# Reading a mixed-charge protein surface with a nanobody

The target is a DUF5615 domain-containing protein from Alphaproteobacteria, and the binder is a nanobody. The site poses an awkward chemical problem. Phe55, Tyr75 and Ile105 offer nonpolar or aromatic surface, but acidic Asp56 and Asp59 lie on one side and a strand carrying Arg110, Arg112 and Arg114 on another. A binder has to cover the greasy parts while placing the right charge beside each charged patch.

The effects on binding are computed from modelled structures, as are the structures themselves, and none has been tested in the lab.

Target sequence: MRFLADECCPKAVVDRLRADGHDVRYAAETDHRAADEDLLRVANAEDRFIVTEDFDFGDMLIRDRLPAVGAIILYLPKLDPQERAARLAVVLAEPGFDPRGALAIVESRRVRQRKLEWS

Starting nanobody sequence: QVQLQESGGGSVQAGGSLTLSCAASGYNFFELDRGWFRQAPGKENEGVAAIDLFDGSTTYADSVKGRFTISRDNAKDTVYLRMNSLKPEDTAIYYCASKAPPRRGRSGRIYWGQGTQVTVSS

Predicted complex (target, then binder):
Amino acid sequence: MRFLADECCPKAVVDRLRADGHDVRYAAETDHRAADEDLLRVANAEDRFIVTEDFDFGDMLIRDRLPAVGAIILYLPKLDPQERAARLAVVLAEPGFDPRGALAIVESRRVRQRKLEWS
Amino acid sequence: QVQLQESGGGSVQAGGSLTLSCAASGYNFFELDRGWFRQAPGKENEGVAAIDLFDGSTTYADSVKGRFTISRDNAKDTVYLRMNSLKPEDTAIYYCASKAPPRRGRSGRIYWGQGTQVTVSS
């Protein structure tokens, strides 16, 4: 899959996604201090899923109905960065998981997902 | 301004039924879930029921399972609590609550309604 990870996404998550063969644009490397709206525009232009720990992306997609390829919010406050990376890798490997056109919230024991509606 | 408006409370005989409503307005954030809490005189606040606003899954306190049903109407931004087989022990002020997730620079918050009285007489 192709991802854009925001600046708050742990480096361990980005490293694991890359190790598993995903194409990751990491805002801490290329888009330092970019606003969330600018990151969303870049992600859409490059056909990338958002990966973040910031629920403000949820407001942009659910409330403001801004278009997105899809988004994943990691909500794993009890896990360290390596454990967060491992959890996301398990979720991505599940045959039924497809965040395309959706917002997914990844928790330690479940994934919550909602279809996005825009335009 | 976030506002939660409860309605549908009142007095009923034991074995009766009531349906509470919680209409929401003024949100500038997405909700994770909405639920009902209750407080009887001299007791601590108790969670009663909650609904996940993403997938519709529900949870219930053991004391109300099989008697109470939480549901939603997204078109009206309203959550309902249908209470059947009411007991005197269900007498309390019932509060609607909505949970905002944490955000960059902002802690998560719980928003509360003003409460609605439910009285169940024997």

Residues are numbered sequentially along each chain, not by an antibody scheme. Each candidate changed the working design, meaning the best one so far.

## Valine in place of Pro101

Pro101, in CDR3, packed against target Phe55. The first candidate put valine there.

This swap was predicted to boost binding, so Val101 joined the working design. Valine kept the contact with Phe55 while the whole pose shifted, and the backbones of binder Leu32 and Gly108 gained hydrogen bonds to target Arg112 and Tyr75. Valine is also small and nonpolar but lacks proline's rigid ring, which may have helped the loop settle.

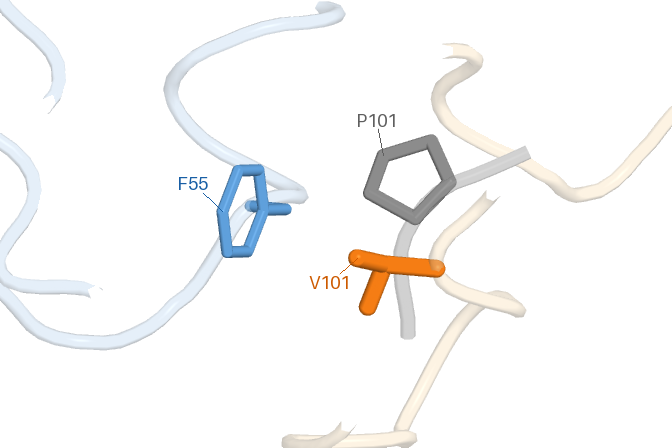
Valine (orange) in place of Pro101 (gray), with target Phe55 in blue. The close-ups each come from a single predicted structure, whose polar contacts are dashed; the text counts only contacts that most of the models share.

## Methionine in place of Phe30

Phe30, in CDR1, lay against target Phe55, Gly58 and Ile105. The swap to methionine kept a nonpolar side chain but removed the ring.

The predicted effect was negative, and Phe30 stayed. The model of this complex was too uncertain to read new contacts from. Losing the aromatic ring is a plausible cause.

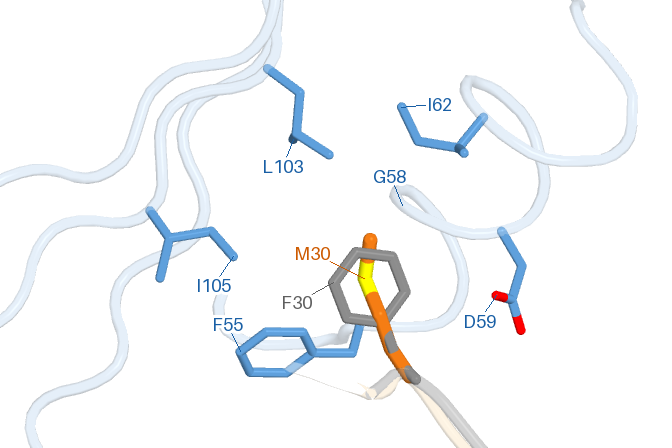
Methionine in place of Phe30, with target residues including Phe55, Gly58 and Ile105.

## Tryptophan in place of Asp52, with asparagine in place of Val101

Asp52, in CDR2, formed salt bridges with target Arg110 and Arg112. Val101 packed on Phe55. This candidate changed both at once.

The pair was computed to be strongly unfavorable and was dropped. No reliable contacts could be read for either new residue. Tryptophan cannot replace a negative charge facing two arginines, which probably hurt, but the shares of the two swaps cannot be separated.

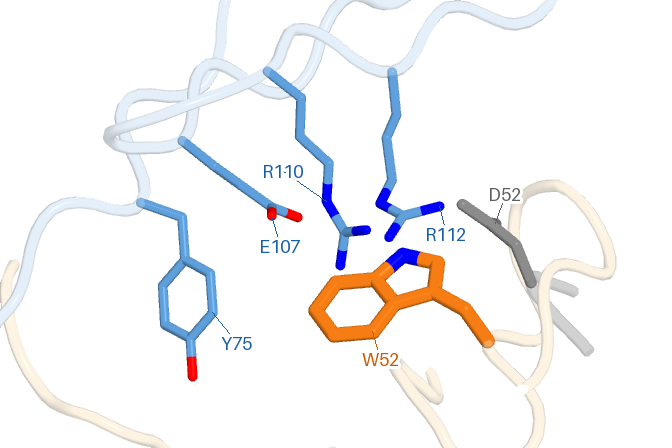
Tryptophan in place of Asp52, near target Arg110 and Arg112.

## Isoleucine in place of Phe54

Phe54, in CDR2, spread over target Leu103, Ile105, Arg112, Gln113 and Arg114. Isoleucine offered a smaller, non-aromatic surface.

Binding was predicted to improve, and Ile54 was carried forward. It touched fewer residues: Ile105, Arg112 and Gln113. The backbone of neighboring Leu53 gained a hydrogen bond to Arg114, while that of Phe29 lost one to Arg63. This mixed ledger does not clearly explain the gain; a compact aliphatic side chain may simply suit the spot better.

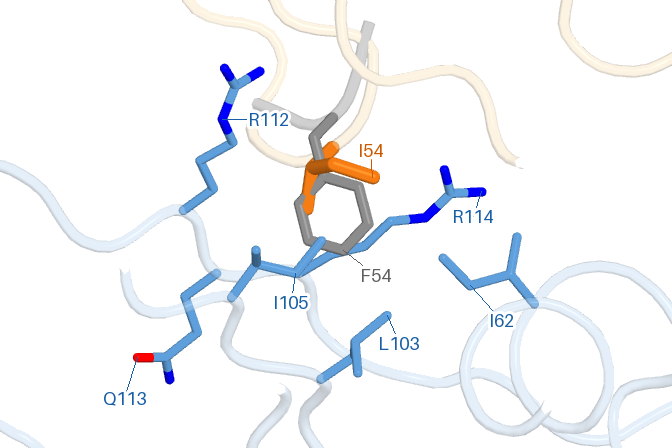
Isoleucine in place of Phe54, with target residues including Ile105, Arg112 and Gln113.

## Tyrosine in place of Phe29

Phe29, in CDR1, only grazed target Asp59. Tyrosine added a hydroxyl group to the same ring.

The predicted effect was neutral, so the working design kept Phe29. Tyr29 made the same marginal contact with Asp59, and a side chain this peripheral probably has little influence.

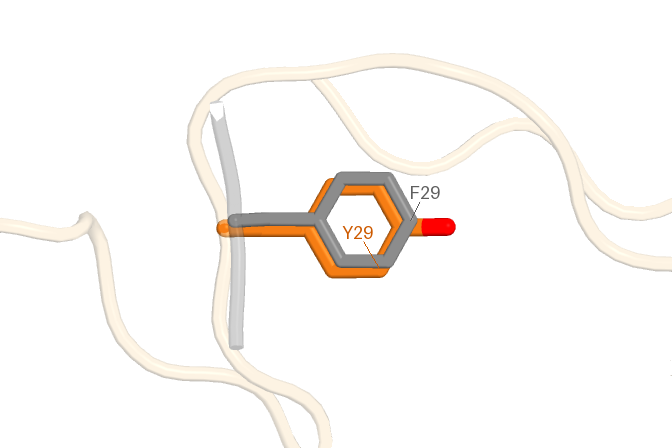
Tyrosine in place of Phe29, with no target residue close enough to be drawn.

## Glutamate in place of Asp33

Asp33, in CDR1, held a salt bridge with target Arg112. Glutamate carries the same charge on a longer side chain.

The swap was predicted to diminish binding, and Asp33 was retained. Glu33 barely met Arg112, and the salt bridge was gone. Charge alone seems not to be enough here; the shorter acid probably fits better.

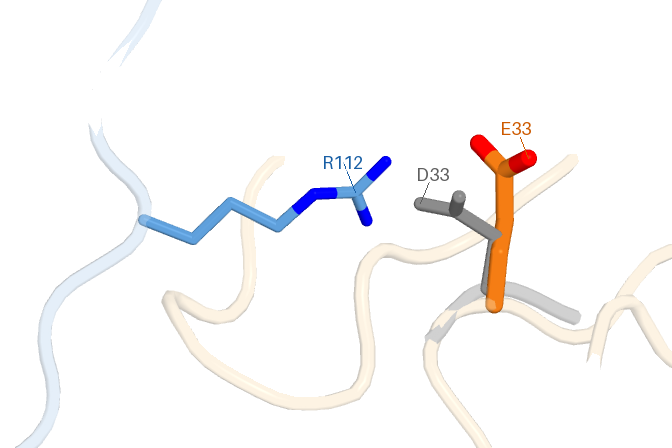
Glutamate in place of Asp33, beside target Arg112.

## Tyrosine in place of Leu32, with phenylalanine in place of Asp52

Leu32, in CDR1, packed on target Tyr75, and its backbone hydrogen-bonded to Arg112. Asp52 still bridged Arg110 and Arg112. Both were replaced with aromatic residues.

The predicted effect was strongly negative, and neither swap was kept. The model gave no trustworthy placement for the new side chains. Loss of Asp52's negative charge is a likely contributor, but this candidate cannot show how much Leu32 mattered.

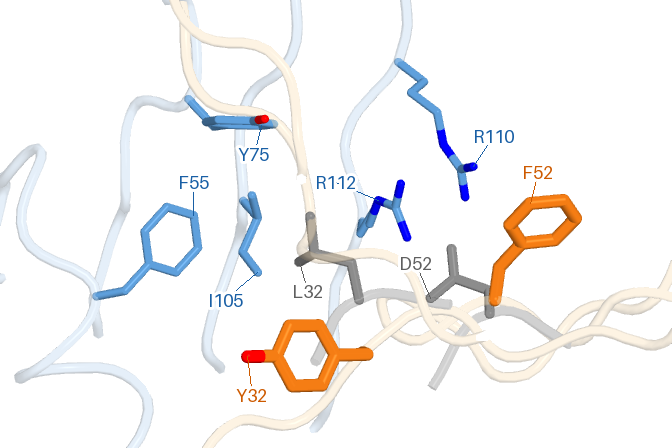
Tyrosine in place of Leu32 and phenylalanine in place of Asp52, laid onto the earlier design's pose near target Tyr75 and Arg112.

## Lysine in place of Arg103, with glycine in place of Arg106

Both positions are in CDR3. Arg103 packed on target Asp56 and formed a salt bridge with Asp59, whereas Arg106 just brushed Tyr75 and Pro77.

Together, the swaps were computed to be favorable, and both entered the working design. Lys103 kept the salt bridge with Asp59 and the contact with Asp56, and added packing and a backbone-to-backbone hydrogen bond with Phe55. Gly106 remained at the edge of Tyr75. Keeping a positive charge beside the acids makes sense, but the gain belongs to the pair.

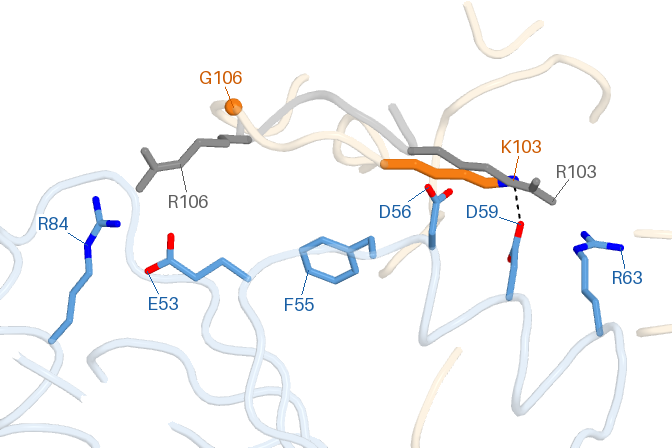
Lysine in place of Arg103 and glycine in place of Arg106, with target residues including Phe55, Asp56 and Asp59.

## Tyrosine in place of Lys99

Lys99, in CDR3, sat near target Arg112, positive charge near positive charge. Tyrosine replaced it with a neutral aromatic side chain.

This candidate was predicted to bind better, and Tyr99 was adopted. It packed on target Tyr75 and hydrogen-bonded to it. Relief from the like-charge clash, along with the new contacts, probably accounts for the gain.

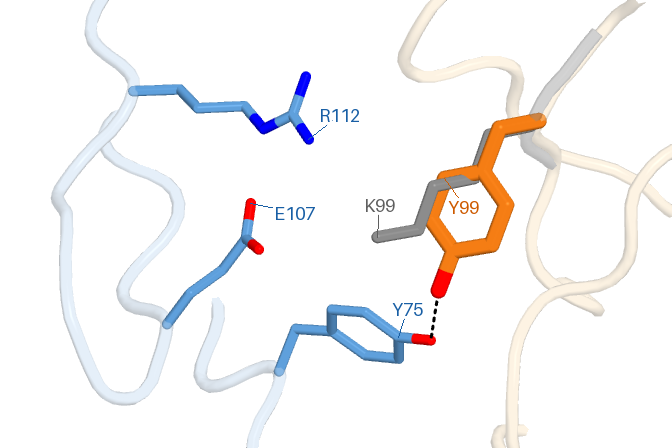
Tyrosine in place of Lys99, with target Tyr75 and Arg112.

## Phenylalanine in place of Val101

By now Val101 packed on both Phe55 and Tyr75 of the target. Phenylalanine tested a much larger nonpolar group.

The swap was computed to be highly unfavorable, so Val101 remained. Phe101 touched the same two residues, but Leu32 lost its packing on Tyr75 and its backbone hydrogen bond to Arg112, and Gly108 lost its backbone bond to Tyr75. The extra bulk probably disturbed the neighbors.

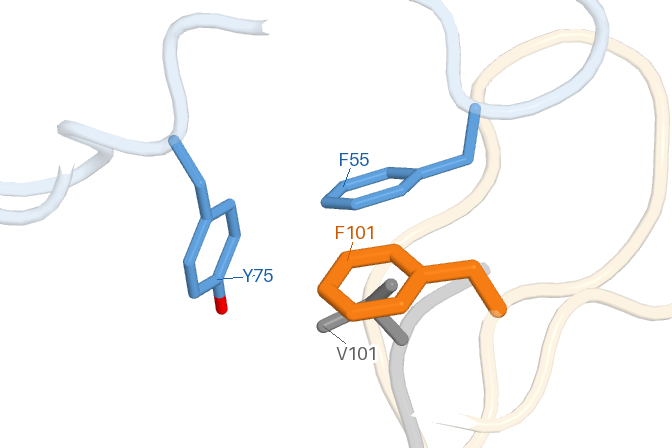
Phenylalanine in place of Val101, with target Phe55 and Tyr75.

## Asparagine in place of Asp55

Asp55, in CDR2, made a salt bridge with target Arg110. Asparagine is similar in size but uncharged.

Predicted binding was essentially unchanged, and Asp55 was left in place. Asn55 lost the salt bridge and had only slight contact with Arg112 and Gln113. That bridge therefore appears to contribute little in this setting.

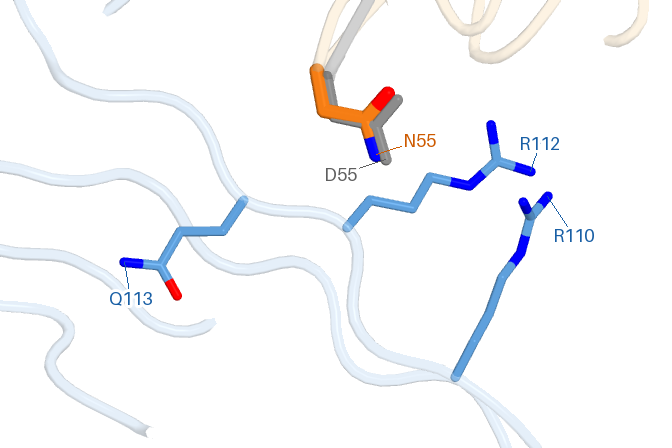
Asparagine in place of Asp55, with target Arg110, Arg112 and Gln113.

## Tyrosine in place of Leu32, alone

Leu32 packed on target Tyr75 and Arg112, with its backbone hydrogen-bonded to Arg112. This time tyrosine was tried without a second swap.

Binding was predicted to fall sharply, and the working design kept Leu32. Tyr32 reached Phe55 as well as Tyr75 and Arg112, yet the backbone bond to Arg112 disappeared. A larger, more polar side chain seems ill suited here, even with more surface in contact.

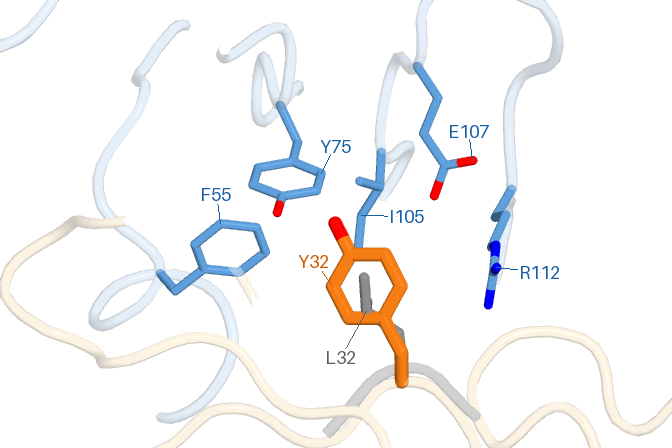
Tyrosine in place of Leu32, with target residues including Phe55, Tyr75 and Arg112.

## Phenylalanine in place of Gly108

Gly108, in CDR3, used its backbone to hydrogen-bond to target Tyr75. Phenylalanine added a large side chain.

The predicted effect was negative, and Gly108 stayed. Phe108 preserved the backbone bond, but Leu32 lost its packing on Tyr75 and Tyr99 lost its hydrogen bond there. Crowding is a reasonable explanation, though Phe30 gained contacts with Ile62 and Ile105.

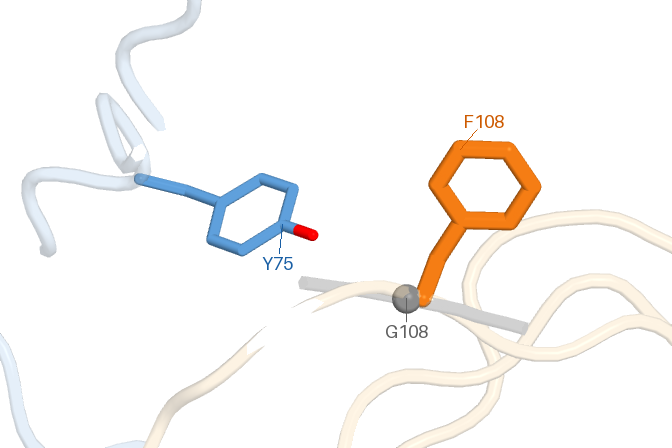
Phenylalanine in place of Gly108, with target Tyr75.

## Isoleucine in place of Glu31, with phenylalanine in place of Tyr99

Glu31, in CDR1, had no steady contact with the target. Tyr99 packed on and hydrogen-bonded to Tyr75; phenylalanine kept the ring without the hydroxyl.

This pair was predicted to weaken binding greatly and was rejected. Phe99 still packed on Tyr75 but lost the hydrogen bond, Leu32 no longer packed there, and Lys103 came near like-charged Arg63. The missing hydroxyl may matter, but the effect of Ile31 is not isolated.

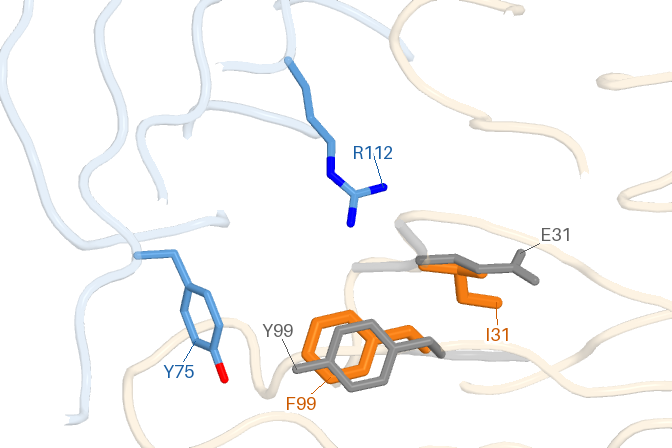
Phenylalanine in place of Tyr99 and isoleucine in place of Glu31, with target Tyr75 and Arg112.

## Glutamate in place of Asp33, in the later background

Asp33 still bridged target Arg112, now alongside the changed CDR3. The same longer acid was tried again.

Once more, the swap was computed to be unfavorable, and Asp33 was kept. Glu33 only skimmed Arg112. Binder Arg104 gained salt bridges with Asp54 and Asp56, but Leu32's backbone bond to Arg112 and Asp77's salt bridge with Arg63 were lost. The longer side chain again appears to suit Arg112 poorly.

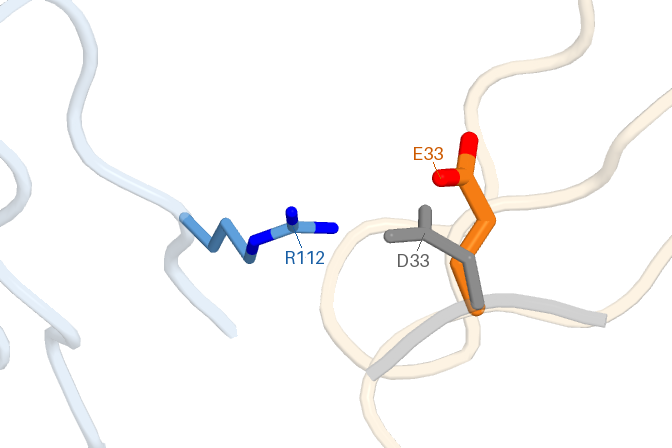
Glutamate in place of Asp33 in the later design, with target Arg112.

## Aspartate in place of Tyr99, with serine in place of Gly106

Tyr99 kept its packing and hydrogen bond with target Tyr75, while Gly106 just touched that residue. This candidate changed both.

The combination was predicted to diminish binding, so neither swap was carried forward. Asp99 had no steady target contact, and Ser106 only grazed Tyr75 and Pro77. Losing the aromatic ring at position 99 is the likelier problem, but the pair leaves this unproven.

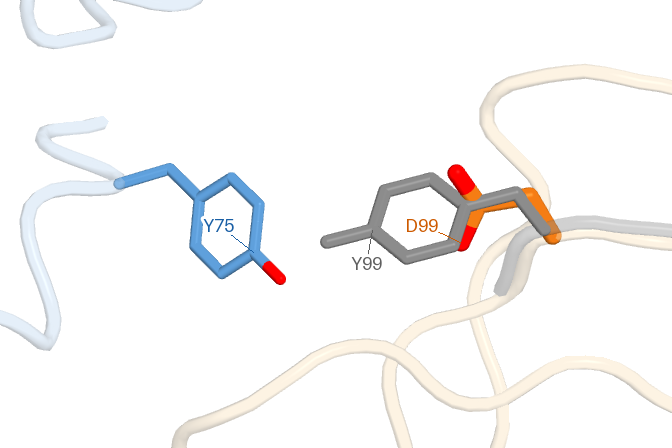
Aspartate in place of Tyr99, with target Tyr75.

## Phenylalanine in place of Val101, with arginine in place of Lys103

Val101 packed on Phe55 and Tyr75. Lys103 contacted Asp56, bridged Asp59 and shared a backbone-to-backbone hydrogen bond with Phe55. Both were swapped.

The predicted effect was strongly negative, and the working design was unchanged. Arg103 bridged Asp56 instead of Asp59 and lost the backbone bond. Phe101 kept its two contacts, but the backbone bonds from Leu32 and Gly108 vanished again. Bulk at 101 probably explains much of this, since Phe101 alone fared similarly; the effect of Arg103 remains unclear.

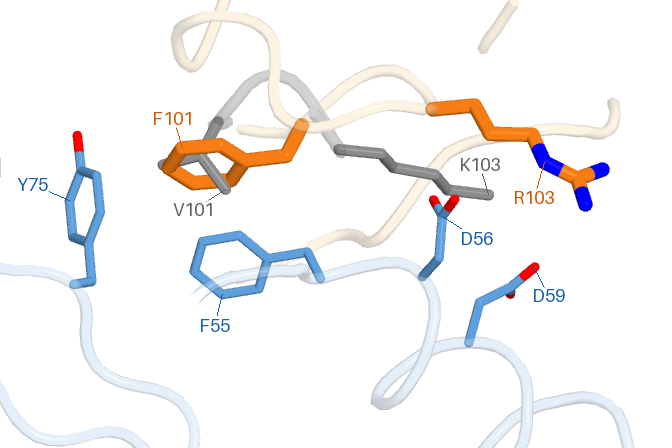
Arginine in place of Lys103 and phenylalanine in place of Val101, with target residues including Phe55, Asp59 and Tyr75.

## Leucine in place of Phe30

Phe30 packed on target Phe55 and Gly58. Leucine offered a nonpolar side chain without a ring.

Binding was predicted to drop steeply, and Phe30 was retained. Leu30 still met Phe55 but not Gly58, while Leu32 lost its packing on Tyr75 and Ile54 its packing on Gln113. As with methionine, greasiness without aromaticity seems insufficient.

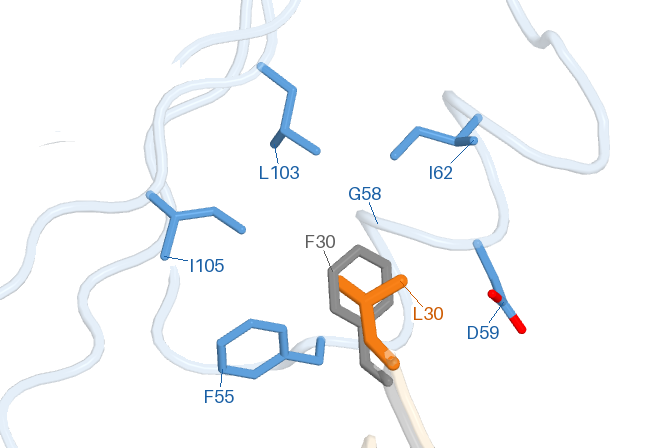
Leucine in place of Phe30, with target residues including Phe55 and Gly58.

## The final design

The overall best was the working design carrying Val101, Ile54, Lys103, Gly106 and Tyr99. It was predicted to bind far better than the starting nanobody.

Final nanobody sequence: QVQLQESGGGSVQAGGSLTLSCAASGYNFFELDRGWFRQAPGKENEGVAAIDLIDGSTTYADSVKGRFTISRDNAKDTVYLRMNSLKPEDTAIYYCASYAVPKRGGSGRIYWGQGTQVTVSS

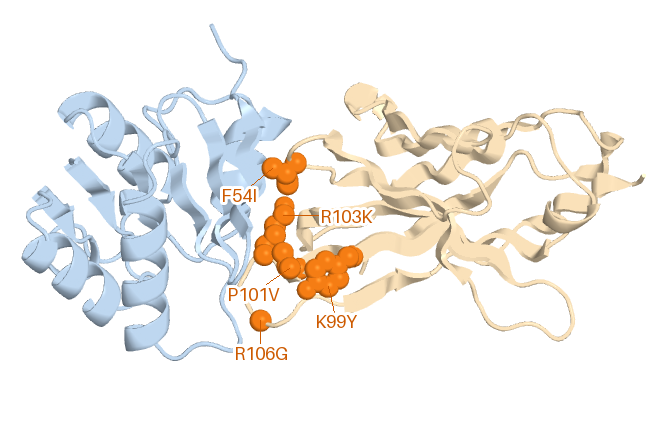
The whole final complex, with the target in pale blue, the binder in pale orange and side chains that differ from the start as orange spheres.

## What this target wants from a binder

The predictions favor an aromatic residue at position 30 against target Phe55, since both methionine and leucine fell short. Beside it, position 101 favors a small nonpolar residue such as valine; phenylalanine was too much. Position 32 favors leucine over tyrosine, and position 108 favors glycine over phenylalanine. Around Tyr75, added bulk is best avoided.

The arginine strand calls for acids of the right length. Aspartate at 33 beat glutamate twice. Asp52 also looks important, though it was only replaced alongside other residues. Not every salt bridge matters equally: neutralizing Asp55 changed little. At position 54, compact isoleucine was favored over phenylalanine.

Near Arg112, avoid a positive charge at position 99. Tyrosine works there, meeting Tyr75 through both its ring and a hydrogen bond, though its replacements were tested only in pairs. Beside Asp56 and Asp59, position 103 suits a positive charge; lysine is the favored choice, but its advantage over arginine was never isolated.